# A minibinder against a bacterial calcium binding protein

The target was a bacterial calcium binding protein with this sequence: MSRSKRATIDALIAEATVDCYNDSECVTGFYTMLEDNLAVPFRTAVLGVDVTVTGVDLGVDDQITAVCTRDRAKQRVPVLDLPLPTPPPDGVQWIDAYRHWLRGM

The starting minibinder was: MSEEEKKKILEELNKAIAEAYGPYGPIYQEAMKELKEGKSKKEVAKKAYEKMPASVREEAGDNPSEERKKLFERRIIYLLEAMNWLKLLLQ

Here is the predicted structure of the unmutated complex.
């Protein structure tokens, strides 16, 4: 990863985790950034099945999920396992920041 | 839905799992089988996590705490539920 891109991700991590004192608060911070910034709705394919992503959700188990819909049914897919379309929606940088935060880098 | 259509849908799902996860796709395929046999989601997810190569487990961090391991195990549970949902949609 280039130095410029890494610095951008570090800035996003710092913003999402401002005033956080534990992992759960940090996860909530990333969820808030995704809720505020991920441009929905958008279409993608999960394991070869076309779905519409309509939002993000945060459970009491601290799992950030994309809300995927098809034929009036919905299912939460972990946001880190969500395939992204080309071009990606606005706001996907917050998914990338969350992934890097989990890795500790 | 005929039994032939159900078999074709399962084959398509297993192929998609293999394409998405490469050499660790069989871990998810086995996990789905264990859930169908009635094993608990927590047991299945923990076993799947322990089988994953280190590169995949890096998404829980270097030397992850028990909290980070559980977060990853929960992620596996949600993904398995999504896989089951996708299978049902194809029926």
């Amino acid at each position: 990863m280039s130095r410029s891109k890494r610095a951008t991700i570090d800035a996003l991590i710092a913003e999402a985790t401002v005033d956080c004192y534990n992992d759960s608060e940090c996860v909530t911070g990333f969820y808030t950034m995704l809720e505020d910034n991920l441009a929905v709705p958008f279409r993608t394919a999960v394991l070869g099945v076309d779905v519409t992503v309509t939002g993000v959700d945060l459970g009491v188990d601290d799992q950030i999920t994309a809300v995927c819909t098809r034929d009036r049914a919905k299912q939460r897919v972990p946001v880190l396992d969500l395939p992204l379309p080309t071009p990606p929606p606005d706001g996907v940088q917050w998914i990338d920041a969350y992934r890097h935060w989990l890795r500790g880098m | 839905m005929s039994e032939e259509e159900k078999k074709k849908i399962l084959e398509e799902l297993n192929k998609a799992i293999a394409e998405a996860y490469g050499p660790y796709g069989p871990i998810y395929q086995e996990a789905m089988k264990e859930l169908k046999e009635g094993k608990s989601k927590k047991e299945v997810a923990k076993k799947a996590y322990e089988k994953m190569p280190a590169s995949v487990r890096e998404e829980a961090g270097d030397n992850p705490s028990e909290e980070r391991k559980k977060l990853f195990e929960r992620r596996i549970i949600y993904l398995l539920e999504a896989m089951n949902w996708l299978k049902l949609l194809l029926q």

All structures here were predicted, and every binding outcome was computed from them rather than measured.

## The binder's fifth helix and the target surface beneath it

The first mutant, p.Arg75Val/p.Glu81Val/p.Leu86Lys, had greatly reduced predicted binding compared with the starting design. All three positions lay on the binder's fifth helix. Arg75 had formed a salt bridge with target Asp81 and rested against target Gln63, Pro78 and Leu80. Binder Leu86 had covered target Val46, Leu47 and Val49, while Glu81 only grazed target Gln75. The mutant could not be placed reliably, but losing a charge pair and putting lysine on a hydrophobic patch were plausible costs.

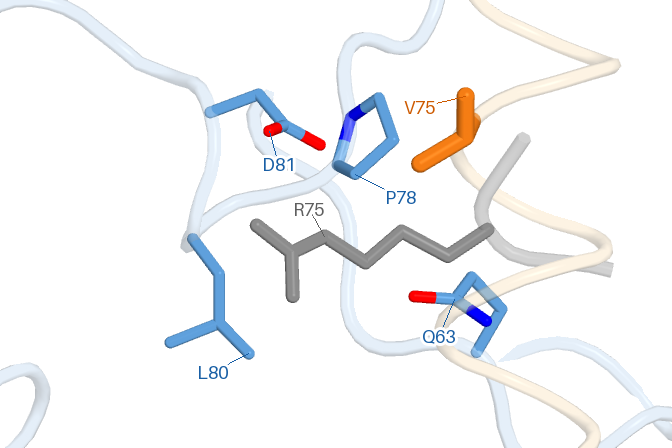
p.Arg75Val laid onto the earlier pose, with the old side chain gray, the new one orange, and target Gln63, Pro78, Leu80 and Asp81 blue. Dashes in these pictures mark polar contacts in a single prediction; the text follows the consensus of the predictions, so the two can differ.

The pair p.Leu86Asp/p.Leu89Val was expected to hurt. Asp86 lost the hydrophobic patch, Val89 no longer reached target Arg70, and Leu13 and Ile17 on the binder's first helix came away from target Leu47. A carboxylate is costly to bury, so aspartate probably suited this patch poorly.

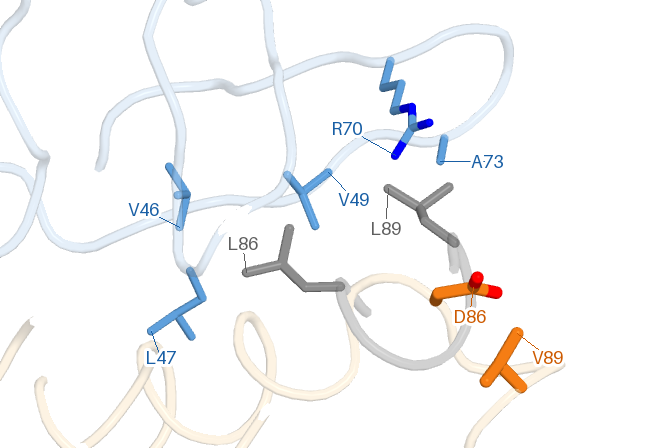
p.Leu86Asp/p.Leu89Val with target Val46, Leu47, Val49, Arg70 and Ala73.

With p.Arg68Leu/p.Arg75Gln/p.Trp85Asn, predicted binding was sharply reduced. Binder Arg68 had paired with target Asp23, lain against target Trp101 and Leu102, and hydrogen-bonded to the latter's backbone. Binder Trp85 had spread its ring over target Val51, Cys68 and Ala73 through Gln75. Three large side chains went at once, and no dependable complex emerged.

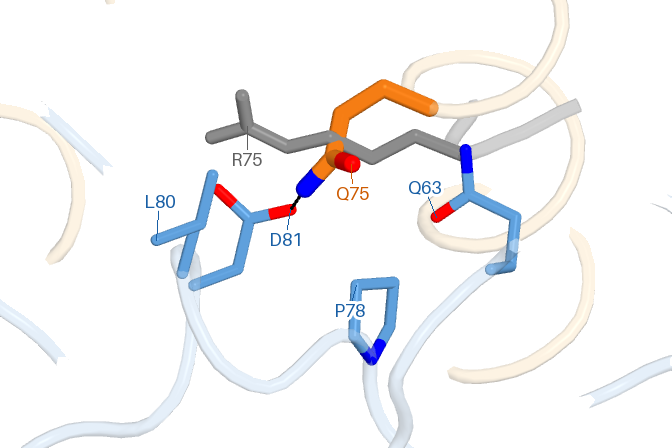
p.Arg75Gln with target Gln63, Pro78, Leu80 and Asp81.

The mutant p.Arg68Leu/p.Leu71Phe/p.Arg75Ala was expected to hurt badly. Binder Leu71 had sat against target Asp62, its backbone hydrogen-bonded to target Gln63. The new arrangement was uncertain, so phenylalanine's fit could not be judged. Removing both arginines' salt bridges may have been damage enough, even with Trp85 intact.

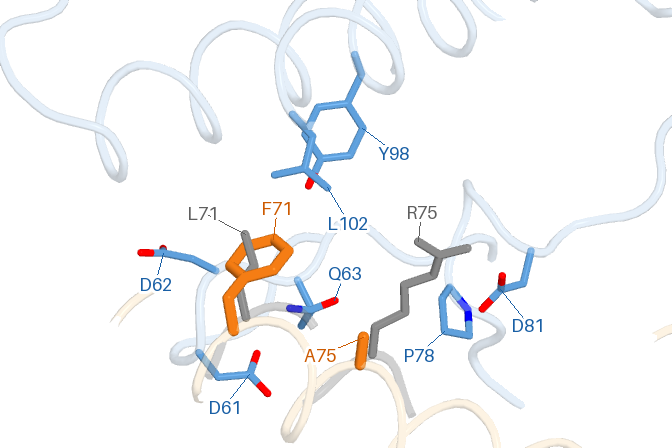
p.Leu71Phe/p.Arg75Ala with target Asp62, Gln63, Pro78 and Asp81.

For p.Arg75Tyr/p.Leu90Asn, predicted binding was greatly reduced, again without a trustworthy placement. Tyrosine offered bulk but no positive charge for target Asp81, and polar asparagine replaced a leucine that had touched target Val49. Either change could have been responsible.

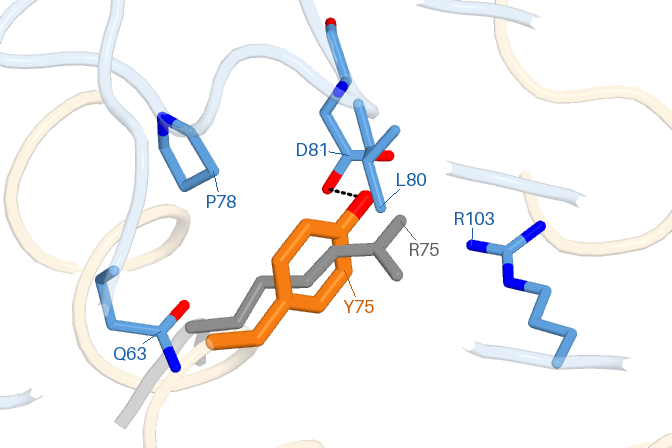
p.Arg75Tyr with target Gln63, Pro78, Leu80 and Asp81.

The combination p.Ile17Met/p.Leu71Thr/p.Leu89Gln was expected to hurt substantially. Met17 still met target Leu47, but Thr71 kept only the backbone bond to target Gln63, and Gln89 merely brushed target Arg70 and Ala73. Binder Arg75 and Leu79 also lost their respective contacts with target Gln63 and Pro78, suggesting looser packing along the helix.

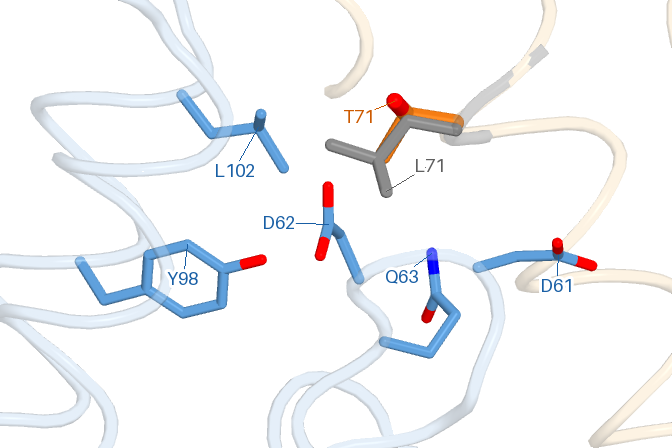
p.Leu71Thr with target Asp61, Asp62, Gln63, Tyr98 and Leu102.

Introducing p.Leu13Phe/p.Ile17His/p.Trp85Gln strongly reduced predicted binding. Phe13 held on to target Leu47, whereas His17 did not. Of the broad surface that tryptophan had covered, Gln85 reached only target Gln75, and binder Glu67 now sat near the like-charged target Asp23. Lost hydrophobic coverage was a likely contributor.

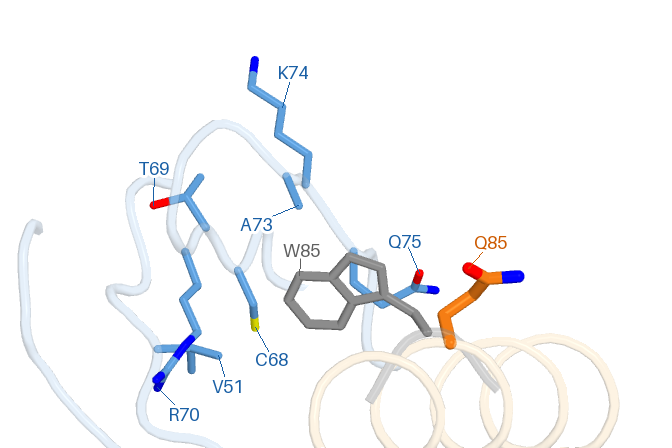
p.Trp85Gln with target Val51, Cys68, Ala73, Lys74 and Gln75.

## Around target Asp62 and Leu47

The pair p.Glu67Lys/p.Leu71His improved predicted binding. His71 kept leucine's contacts, added packing against target Gln63 and Leu102, and made new hydrogen bonds to target Gln63 and the Asp62 backbone. Lys67 only skimmed target Ser24, but its positive charge may have suited this acidic neighborhood. Although binder Arg74 and Tyr78 lost hydrogen bonds to target Asp61, this mutant replaced the starting design as the best design so far.

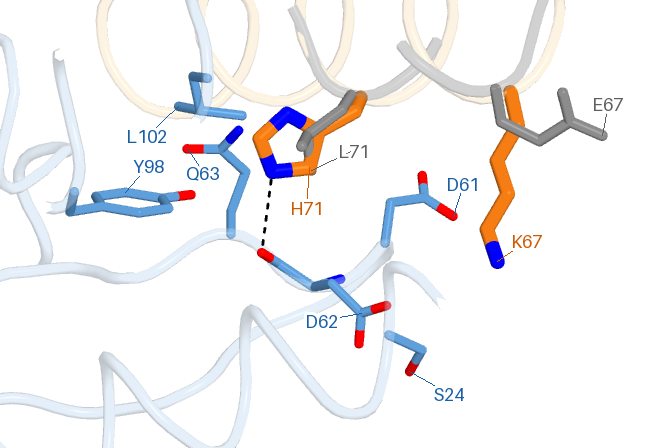
p.Glu67Lys/p.Leu71His with target Ser24, Asp62, Gln63 and Leu102.

On that background, p.Ala16Thr/p.Glu81Asp was expected to hurt severely. Thr16 still touched target Leu47, and binder Asp81 still grazed target Gln75. Farther away, His71 lost its packing on target Asp62 and a hydrogen bond to target Gln63, while other polar contacts formed. These mixed shifts did not explain so large a drop.

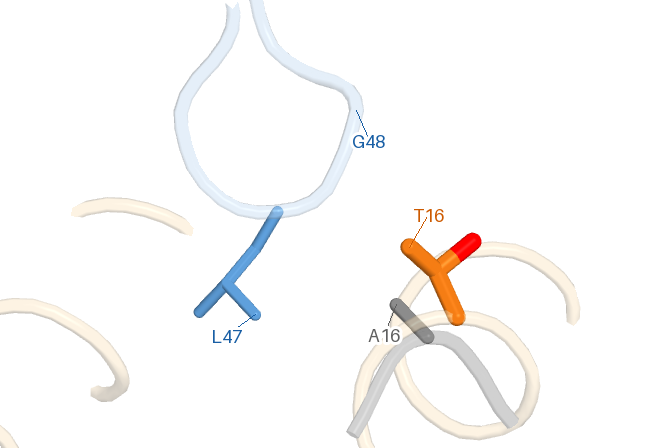
p.Ala16Thr with target Leu47 and Gly48.

With p.Tyr24Ala/p.His71Met/p.Arg74Glu, predicted binding was improved. Binder position 24 had no lasting target contact before or after, and Met71 retained only the backbone bond to target Gln63. Glu74 still lay against target Val60 and Asp61, but faced that aspartate with a like charge where arginine had made a salt bridge. Binder Lys67 gained a salt bridge to target Asp62, which may have compensated, though the contacts otherwise left the gain unexplained. All three mutations were carried forward, with Lys67, as the best design so far.

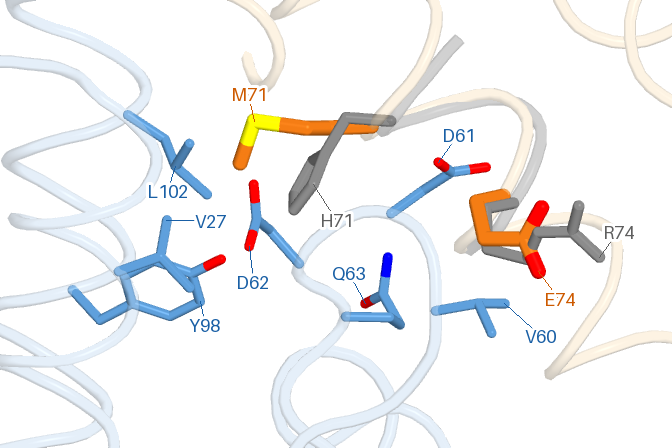
p.His71Met/p.Arg74Glu with target Val60, Asp61, Asp62 and Gln63.

## Between target Asp23 and Leu102

The mutant p.Ser65Ala/p.Arg68Lys/p.Leu89Phe left predicted binding essentially unchanged and was not kept. Ala65, in a binder loop, lost a faint contact with target Asp23. Lys68 gave up the salt bridge to that residue but hydrogen-bonded to the backbones of target Leu102 and Arg103. Phe89 reached target Val49 and Asp71 as well as Arg70, so gains may have balanced losses.

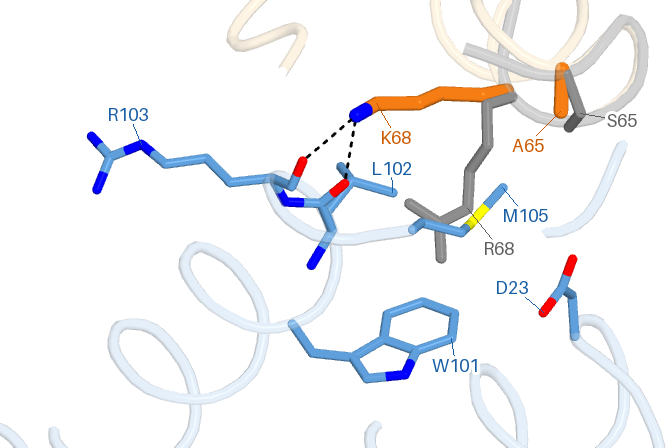
p.Ser65Ala/p.Arg68Lys with target Asp23, Trp101, Leu102, Arg103 and Met105.

For p.Arg68Glu/p.Glu81Gln, predicted binding was greatly reduced. Glu68 held none of arginine's contacts, while Gln81 brushed target Gln75 as glutamate had. The charge reversal seemed the likelier cause: unlike arginine or lysine, glutamate would repel target Asp23 and could not donate a side-chain hydrogen bond to the target backbone.

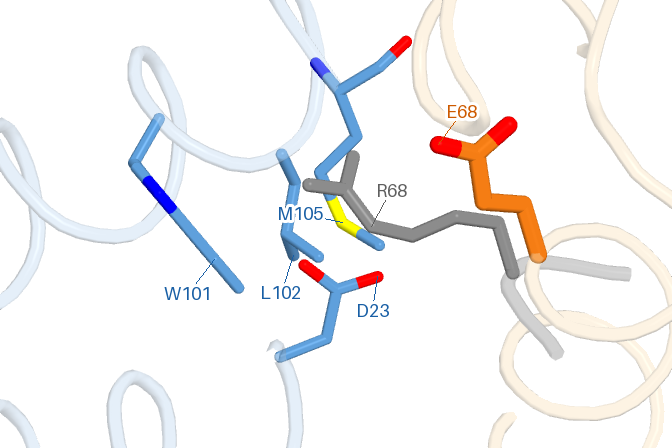
p.Arg68Glu with target Asp23, Trp101, Leu102 and Met105.

## Target Pro78 and the flanks of the interface

The combination p.Arg68Lys/p.Arg75Ala/p.Tyr78Phe was expected to hurt badly. Ala75 touched only target Pro78, without the bridge to target Asp81. Phe78 kept most of tyrosine's packing but lost both its contact with target Val60 and the hydrogen bond to that residue's backbone. Lys68 made the same contacts as when it had been tolerated, which pointed toward the other two mutations.

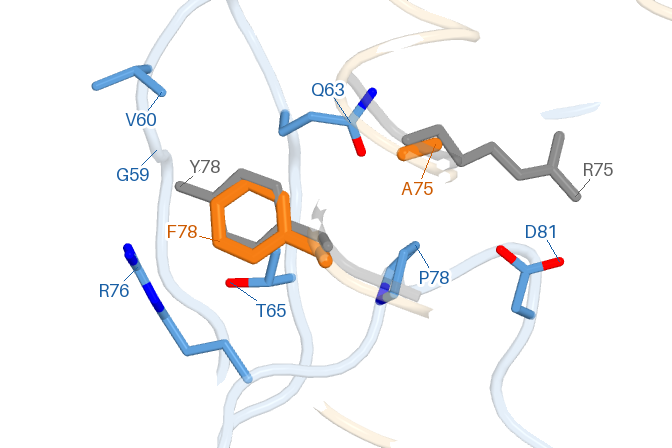
p.Arg75Ala/p.Tyr78Phe with target Val60, Gln63, Pro78 and Asp81.

With p.Arg75Leu/p.Tyr78Phe, predicted binding was sharply reduced, and the binder's placement became unreliable. Leucine could mimic arginine's hydrocarbon stem but not its charged tip, consistent with a need for the salt bridge to target Asp81.

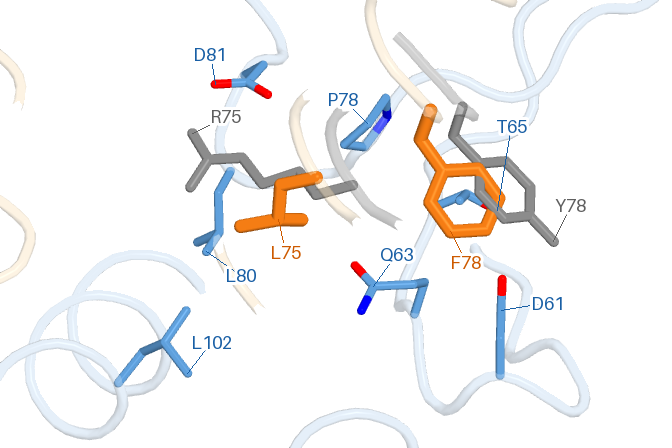
p.Arg75Leu/p.Tyr78Phe with target Gln63, Thr65, Pro78, Leu80 and Asp81.

The mutant p.Gly61Tyr/p.Met71Leu/p.Leu86Tyr was expected to hurt. Tyr61, in a binder loop, lost glycine's glancing contact with target Leu102 and Arg103, while Leu71 regained packing on target Asp62. Tyr86 met target Val49 but no longer Val46 or Leu47, and binder Ile17 also left target Leu47. The larger, partly polar ring may have fitted that patch less well than leucine.

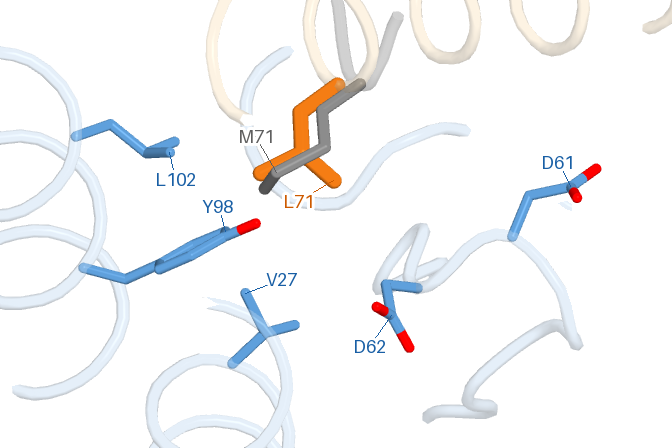
p.Met71Leu with target Val27, Asp61, Asp62, Tyr98 and Leu102.

After p.Ala16Lys/p.Tyr78Phe, predicted binding was about unchanged, and the best design so far stood. Lys16 touched target Leu47 as alanine had. Phe78 lost target Val60 but stayed against target Gln63, Thr65, Arg76 and Pro78. The tyrosine hydroxyl therefore seemed dispensable, implicating the loss of Arg75 in the earlier Phe78 mutants.

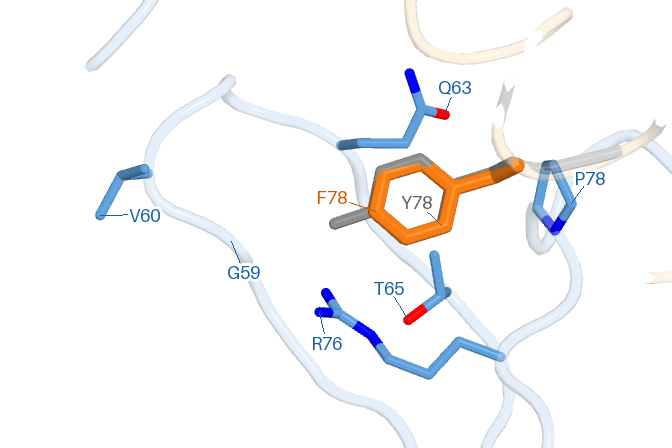
p.Tyr78Phe with target Val60, Gln63, Thr65, Arg76 and Pro78.

The pair p.Glu59Ala/p.Gly61Glu left predicted binding roughly unchanged and was not adopted. Ala59, on the binder's fourth helix, lost the salt bridge to target Arg103, and Glu61 found no stable partner. Binder Glu58 paired with target Arg99 and binder Ala60 met target Arg103, suggesting that this edge could rearrange at little cost.

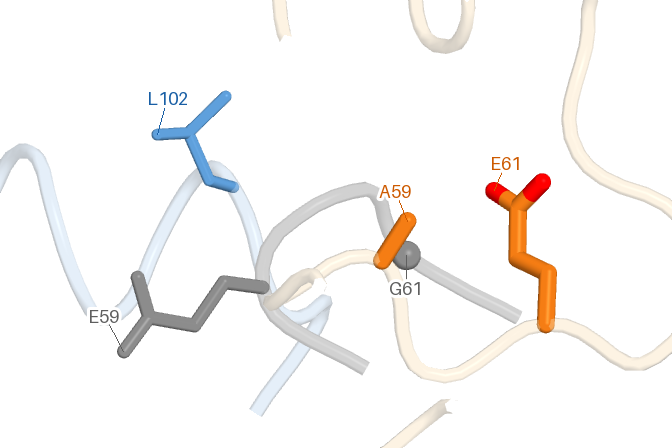
p.Glu59Ala/p.Gly61Glu with target Leu102, the old binder laid onto the new pose.

## The whole interface

The best design overall carried p.Tyr24Ala/p.Glu67Lys/p.Leu71Met/p.Arg74Glu, and its predicted binding was greatly improved over the start. Its sequence was: MSEEEKKKILEELNKAIAEAYGPAGPIYQEAMKELKEGKSKKEVAKKAYEKMPASVREEAGDNPSEKRKKMFEERIIYLLEAMNWLKLLLQ

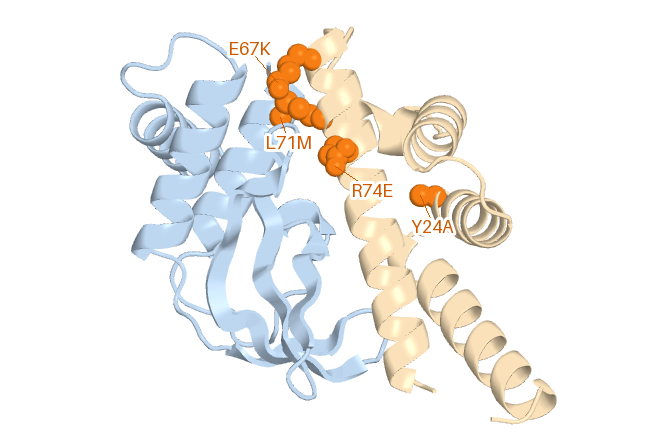
The final complex, with the target pale blue, the binder pale orange and side chains that differ from the start as orange spheres.

The predictions favored a binder helix combining positive charges with hydrophobic packing. On the charged side, they favored Arg75 against target Asp81, arginine or lysine at 68 near target Leu102, and Lys67 beside target Asp62. Lys67, Met71, Glu74 and Ala24 all arrived alongside other mutations, so none earned individual credit. For packing, the predictions favored an aromatic ring at binder position 78 over target Pro78, Trp85 across target Val51 and Cys68, and Leu86 on target Val46, Leu47 and Val49, supported by binder Ile17.

Binder position 59 tolerated alanine, and 89 accepted phenylalanine in place of leucine. Every mutant altering binder Glu81 fared much worse, though never through that change alone and for no reason evident in its contacts. Allowing for such grouped mutations, the predictions argued against replacing Arg75, making position 68 acidic, exchanging Trp85 for a smaller polar residue, and putting a charge or a tyrosine at 86.